Student: The target is a DUF4258 domain-containing protein: MERLFWTKHSEAKMSFYHLSKQRVQRVLHTPKRIEEGIAPNTIAIMQVAGSQKHPYEIWVMLQETKTRRKIISAWRYPGRTKPGQPLPEEILREIREVRI

The starting nanobody, numbered sequentially, is: AVQLQASGGGFVQPGGSLRLSCAASGFTFSTAQMGWFRQAPGKEREFVSYIYDRLDFTYYADSVKGRFTISRDNSKNTVYLQMNSLRAEDTATYYCAKTRSISGEPPTASIDYWGQGTQVTVSS

In silico complex, binder last:
Amino acid sequence: MERLFWTKHSEAKMSFYHLSKQRVQRVLHTPKRIEEGIAPNTIAIMQVAGSQKHPYEIWVMLQETKTRRKIISAWRYPGRTKPGQPLPEEILREIREVRI
Amino acid sequence: AVQLQASGGGFVQPGGSLRLSCAASGFTFSTAQMGWFRQAPGKEREFVSYIYDRLDFTYYADSVKGRFTISRDNSKNTVYLQMNSLRAEDTATYYCAKTRSISGEPPTASIDYWGQGTQVTVSS
């Protein structure tokens, strides 16, 4: 069954963006958007946050294995991404910068 | 190359059941987002259901909630659609679909790959 592991990189990113483990776990439970990652068995997931006046999104990168789920990154993106359009370069850069 | 092979369609009376299968190859199945759409004659293709079960993420069109169940078997690289309590309005060609990105009910334009359809006919 699922076990969460937090990489050193993810903990550093969460500290920088003031994201608690509890907040990141909420994204896993109710994602608004799911994007396939570039590295093997990775995905990026997102939950909408903030307000209409001050919108942001919380993004989490995961690596899935048969027995565990690694949280490999997390960040805040200022604004709203649109379904069906290319992801902003800032988000693509985060997805490409996978840390093991 | 991505391949999606749908099967399991047929003729059934109202109230009956069918199980559709979609065998997939050419991509990493365990992190894939896959689902089903359908198209009745003279109508546009419409969303039915989508799954990414590693996050317990499933989504159903309102018209099929409680009657249809989407599931997957990673050992067989197969997605299933169990259709119960079938109605005449469920008659359509059913298409397996895959996308790299999902947000809410995916529009047909956001689907990256389509399988061949399988016909479901519910006659009263």
């Amino acid at each position: 069954m699922e076990r969460l592991f937090w990489t050193k990189h993810s903990e550093a990113k969460m500290s920088f963006y003031h994201l608690s483990k509890q907040r990141v776990q909420r994204v896993l439970h109710t994602p608004k958007r799911i994007e396939e990652g570039i590295a093997p068995n990775t995905i990026a997931i997102m939950q909408v946050a903030g307000s209409q006046k001050h919108p942001y999104e919380i993004w989490v990168m995961l690596q899935e294995t048969k027995t565990r789920r690694k949280i490999i990154s997390a960040w805040r993106y200022p604004g709203r991404t649109k379904p069906g359009q290319p992801l902003p370069e800032e988000i693509l850069r985060e997805i490409r910068e996978v840390r093991i | 190359a991505v391949q999606l092979q749908a099967s399991g369609g047929g003729f059934v009376q109202p109230g009956g059941s069918l199980r559709l299968s979609c065998a997939a190859s050419g991509f990493t199945f365990s992190t894939a987002q896959m689902g089903w759409f359908r198209q009745a004659p003279g109508k546009e293709r419409e969303f039915v259901s989508y799954i990414y079960d590693r996050l317990d993420f499933t989504y159903y069109a309102d018209s099929v909630k409680g009657r249809f169940t989407i599931s997957r078997d990673n050992s067989k690289n197969t997605v299933y659609l169990q259709m119960n309590s079938l109605r005449a309005e469920d008659t359509a060609t059913y298409y397996c679909a895959k996308t790299r990105s999902i947000s809410g009910e995916p529009p047909t334009a956001s689907i990256d790959y389509w399988g061949q359809g399988t016909q479901v006919t519910v006659s009263s």

Tutor: All structures and binding effects here are predictions, not measurements.

Student: Does T99→V/S103→E impair the nanobody's binding?

Tutor: Yes, predicted binding is impaired, so the start remains the reference, our best design so far. Neither design can be placed reliably on the target, so contacts cannot explain these CDR3 substitutions.

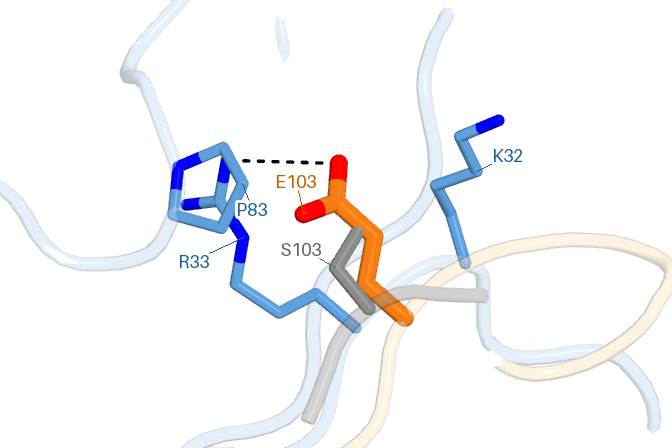
S103→E, with the old side chain gray, the new one orange, and target K32, R33 and P83 blue. Here and below, any dashes link polar atoms that lie close in one sampled model; the description keeps to bonds found in a majority of the models.

Student: I102→E: keep or toss, binding-wise?

Tutor: Toss; predicted binding worsens. A hydrophobic CDR3 side chain becomes acidic, but without a trustworthy pose the cause stays open.

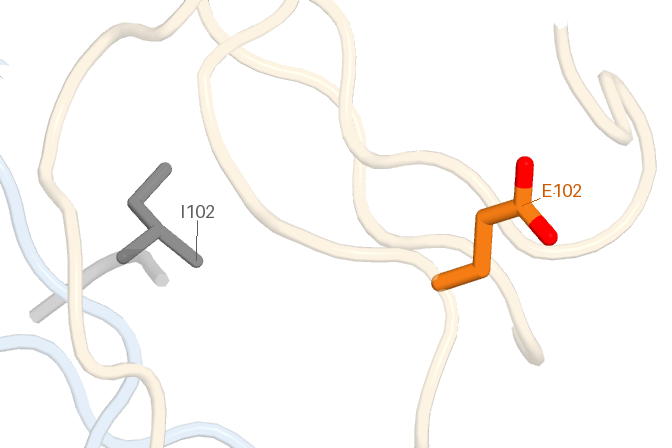
I102→E, with the old binder laid onto the new pose.

Student: Is the interaction likely to be reinforced by P107→S?

Tutor: Yes, greatly in the prediction, and this becomes the reference. The binder now has a credible pose, yet S107 in CDR3 only grazes target G84. The gain may therefore come from removing proline, whose ring restricts the backbone.

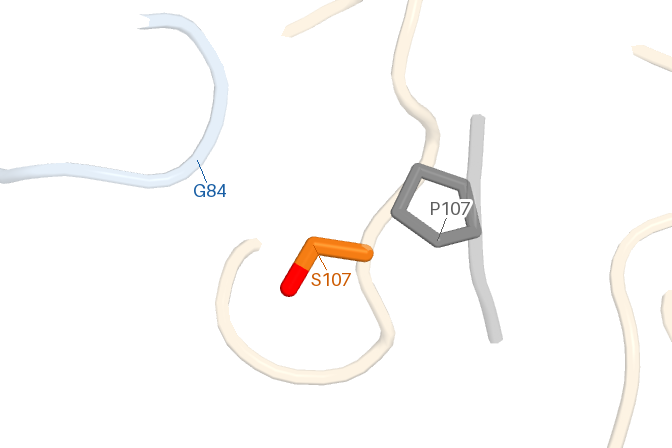
P107→S beside target G84.

Student: How does T31→R/L55→Y fare against the reference?

Tutor: It is predicted to fare far worse. In the reference, T31 in CDR1 brushes target N41, while L55 in CDR2 rests against target I34 and I45. The variant has no reliable pose. Tyrosine may be too bulky for that hydrophobic patch, but the arginine could also be responsible.

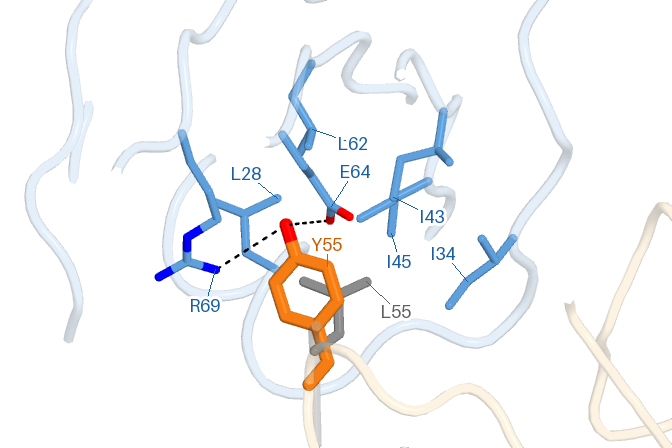
L55→Y amid target L28, I34, I43, I45 and L62.

Student: Should I prioritize R54→Q when choosing binders to make?

Tutor: No; predicted binding falls. R54 in CDR2 forms salt bridges with target E2 and E64. Glutamine keeps the packing against E64 and a backbone hydrogen bond to target R69, but loses both bridges. They apparently outweigh any repulsion between R54 and R69.

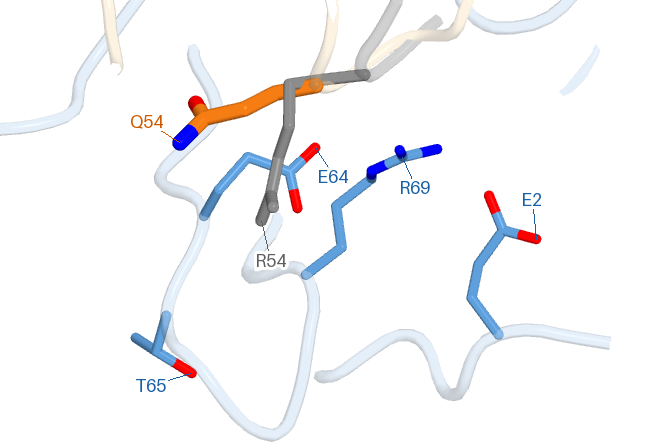
R54→Q near target E2, E64 and R69.

Student: Does R54→A impair binding?

Tutor: Yes, severely in the prediction. Alanine also loses both salt bridges while retaining contact with target E64 and R69. In addition, binder Y52 comes off target I34, which may help explain why alanine does worse than glutamine.

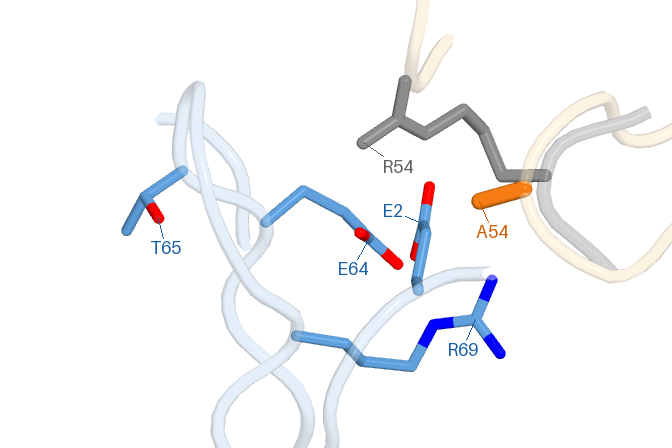
R54→A near target E2, E64 and R69.

Student: L55→Y/S101→A: keep or toss?

Tutor: Toss; predicted binding worsens sharply, and the pose becomes uncertain. The substitutions replace the leucine lying against target I34 and I45 and remove a CDR3 hydroxyl that hydrogen-bonds to target E35. Both trials containing Y55 go badly, which casts suspicion on it, though neither isolates it.

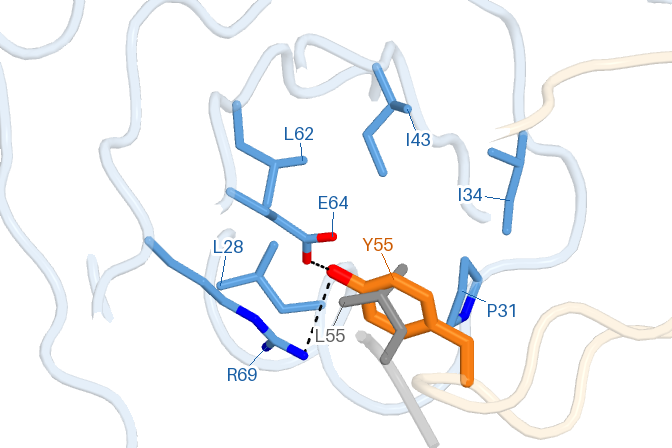
L55→Y amid target L28, P31, I34, I43 and L62.

Student: Is Q33→M/G104→T likely to reinforce the interaction?

Tutor: Yes, it is predicted to, and both substitutions enter the reference. In CDR1, Q33 touches only target I34, whereas the flexible, nonpolar M33 lies along I34, E35 and E36. In CDR3, G104 hardly reaches target K32, whereas T104 makes two hydrogen bonds with it, one between backbones. Binder F57, I102 and S103 also gain contacts, though E105 leaves target P83. Either substitution could carry the gain.

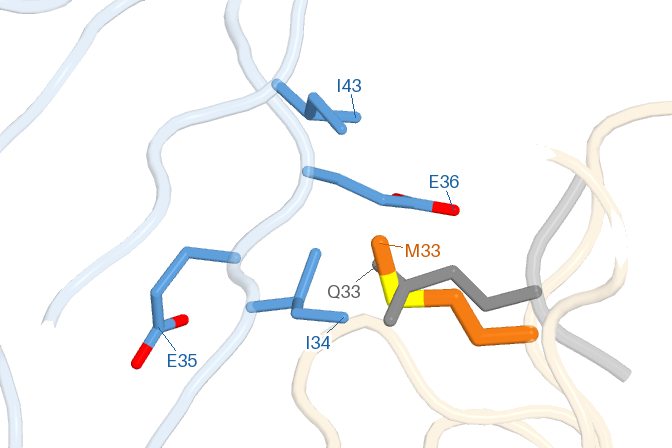
Q33→M beside target I34, E35, E36 and I43.

Student: How does M33→P/S110→L compare with the reference?

Tutor: It fares worse in the prediction. L110 in CDR3 packs against target P83 and G84, where serine only skims G84, but of methionine's contacts P33 keeps just target E36. Binder R54 and K98 lose salt bridges to target E64 and E36, respectively. Proline may distort the binding surface, although this trial cannot separate the substitutions.

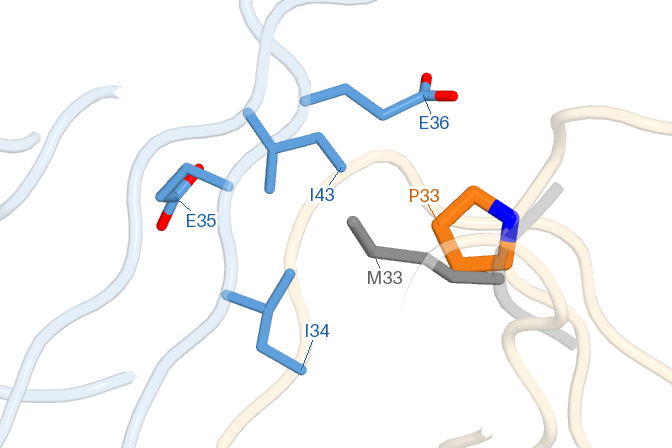
M33→P beside target I34, E35, E36 and I43.

Student: Should I prioritize T104→A?

Tutor: No; expected binding falls. Alanine preserves the backbone pairing with target K32 but, lacking a hydroxyl, loses the other hydrogen bond. Binder S103 also loses its bond to that lysine's backbone, and L55 and I102 lose some packing. Threonine's side chain seems to help seat the loop.

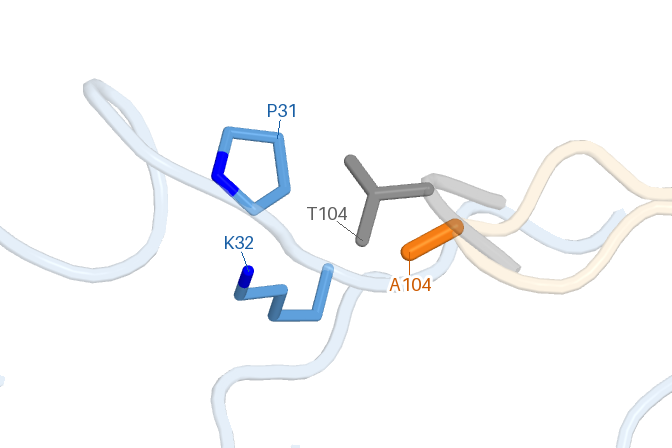
T104→A near target P31 and K32.

Student: Does S103→I impair binding?

Tutor: Yes, modelled binding is impaired. S103 hydrogen-bonds to the backbone of target K32 and leans on target R33. Isoleucine keeps R33 and adds target P83, but cannot make that bond, and the salt bridge from binder K98 to target E36 also goes. A small polar side chain appears more useful here than extra packing.

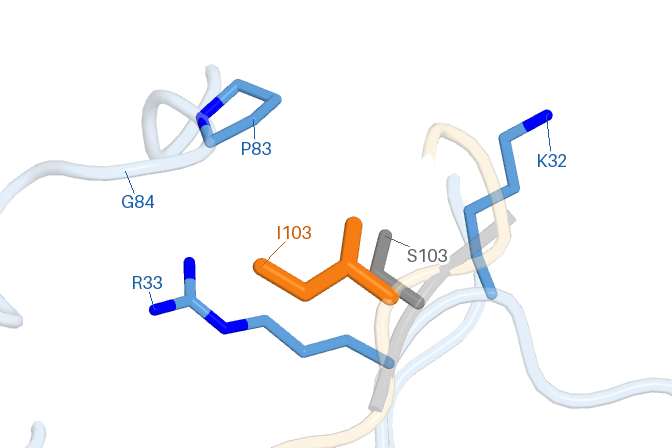
S103→I near target K32, R33, P83 and G84.

Student: M33→L/I102→F: keep or toss?

Tutor: Toss; predicted binding is far worse. L33 touches target I34 but misses E35 and E36. F102 retains isoleucine's backbone bond and packing with I34, yet binder L55 loses that residue, and S103 loses target K32 and R33. Leucine's shorter reach, crowding by the aromatic ring, or both could be to blame.

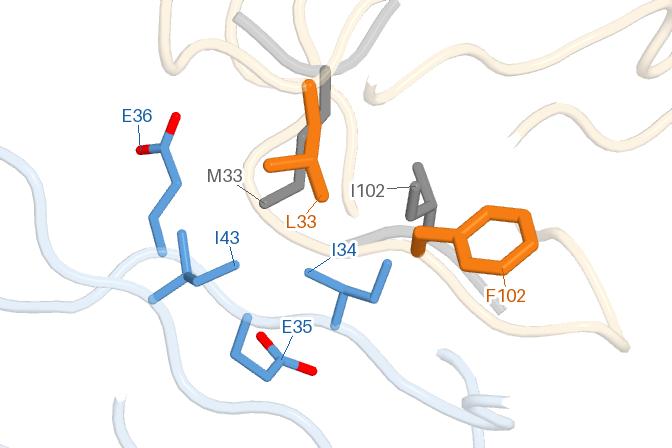
M33→L/I102→F beside target I34, E35, E36 and I43.

Student: Is the interaction likely to be reinforced by Y52→L/K98→V?

Tutor: No, it is predicted to stay about level, so the reference stands. In CDR2, L52 keeps tyrosine's contact with target I34 but not I43. In CDR3, V98 gives up the salt bridge to target E36. Those contacts seem dispensable in this combination, perhaps partly because binder D112 no longer sits near the like-charged E36.

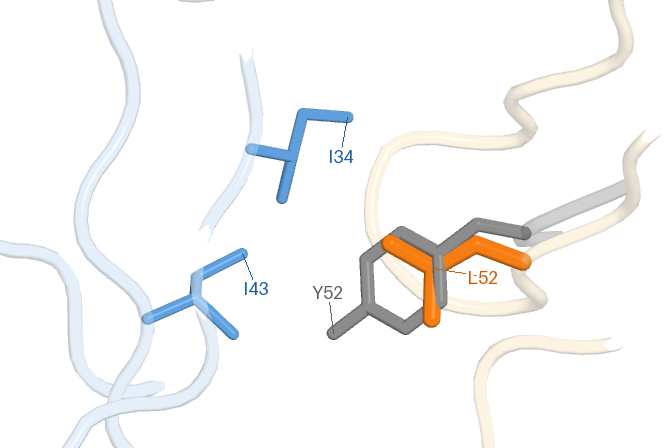
Y52→L beside target I34 and I43.

Student: How does T99→A fare?

Tutor: It is predicted to fare better and becomes the reference. Both side chains scarcely touch target E36, so the effect looks indirect. Binder S101 gains a hydrogen bond to the backbone of target I34, and S107 now meets target P83. The smaller residue may let CDR3 settle more closely.

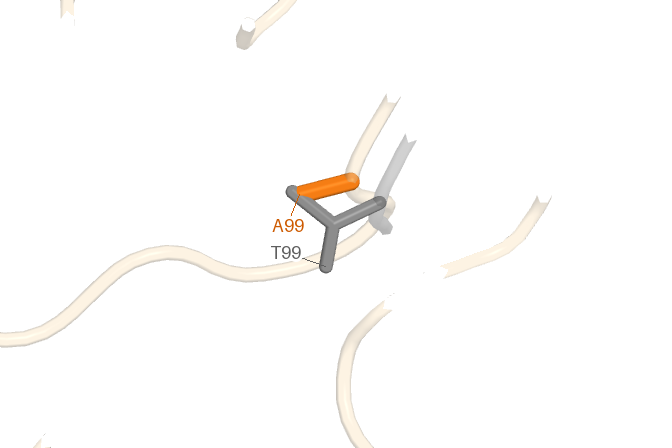
T99→A in close-up.

Student: Should I prioritize D112→F?

Tutor: No; computed binding falls. D112 in CDR3 lies near target E36, so removing its charge might seem helpful. But phenylalanine makes little contact in return, binder S101 loses its hydrogen bonds to target I34 and E35, and S107 leaves target P83. Aspartate may support the loop's shape.

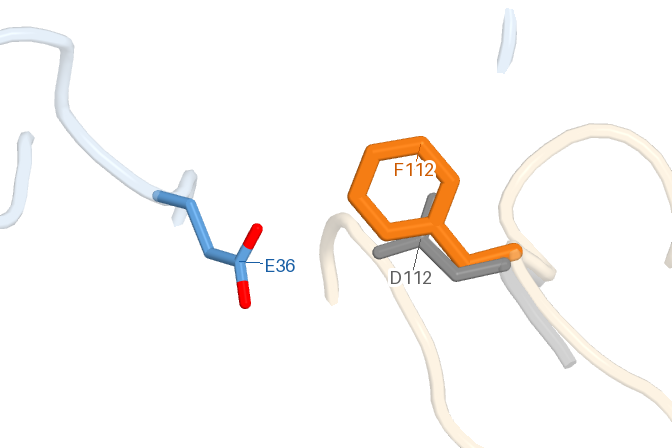
D112→F near target E36.

Student: Does E105→D impair binding?

Tutor: No; predicted binding is essentially intact, and the reference keeps E105. This CDR3 glutamate lies against target K32 and P83, while the shorter aspartate keeps the charge but reaches only P83. The K32 contact seems to contribute little.

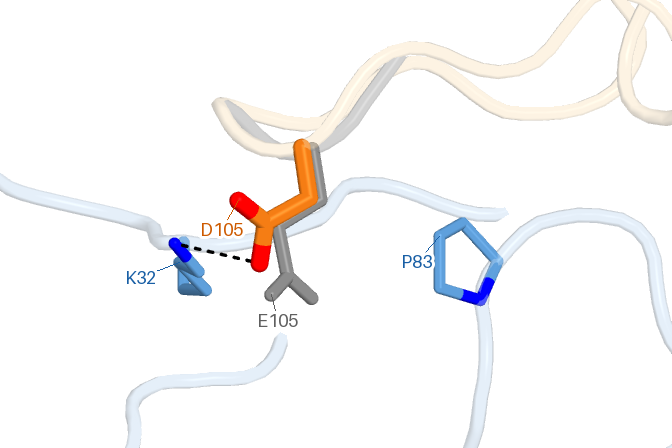
E105→D near target K32 and P83.

Student: S107→G: keep or toss?

Tutor: Either; predicted binding is about the same, so the reference keeps serine. Glycine gives up the contact with target P83 at no evident cost. That supports the idea that the earlier gain here comes from removing proline.

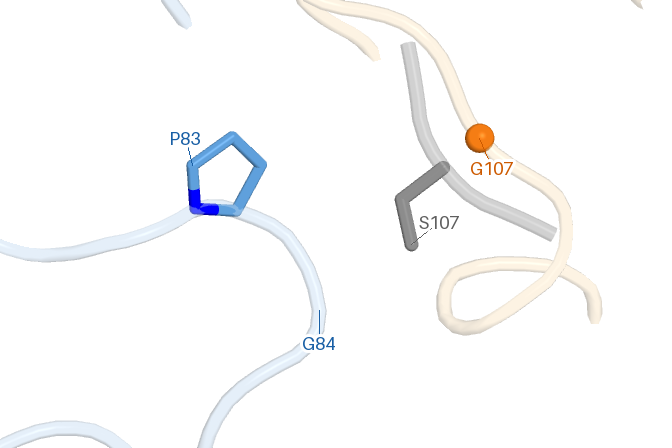
S107→G near target P83 and G84.

Student: Which design comes out best overall?

Tutor: The one carrying Q33→M/T99→A/G104→T/P107→S, which has a confidently modelled interface and is predicted to bind far better than the start: AVQLQASGGGFVQPGGSLRLSCAASGFTFSTAMMGWFRQAPGKEREFVSYIYDRLDFTYYADSVKGRFTISRDNSKNTVYLQMNSLRAEDTATYYCAKARSISTEPSTASIDYWGQGTQVTVSS

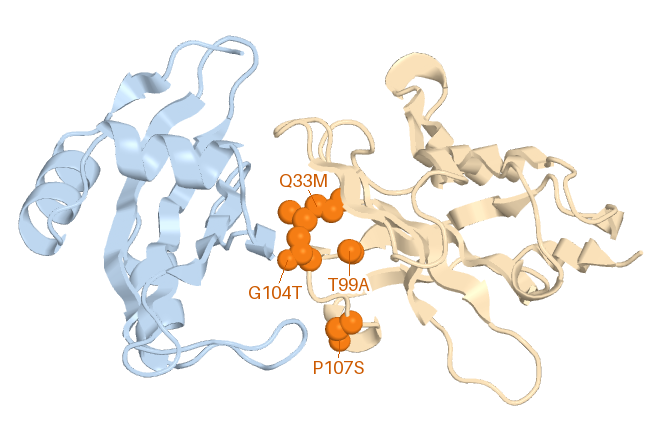
The final complex, with the target pale blue, the binder pale orange, and side chains that differ from the start as orange spheres.

Student: What does this target want from a binder?

Tutor: The predictions favor a CDR3 that pairs with the target's strand, joining the backbones of binder R100, I102 and T104 to target E36, I34 and K32. Small hydroxyl-bearing residues at binder positions 101, 103 and 104 add hydrogen bonds. Alanine at 99 and serine or glycine at 107 seem to let that loop fit.

They also favor nonpolar packing around target I34, I43 and I45, supplied by binder M33, L55, F57 and I102, and an arginine at binder position 54 to pair with target E2 and E64. Binder positions 52, 98 and 105 tolerate the substitutions tried.

In the binder, they argue against proline at 107, glutamate at 102, isoleucine at 103, alanine at 104, phenylalanine at 112 and losing the charge at 54. Aromatics at 55 or 102 and proline or leucine at 33 also look unfavorable, though that evidence comes only from paired substitutions.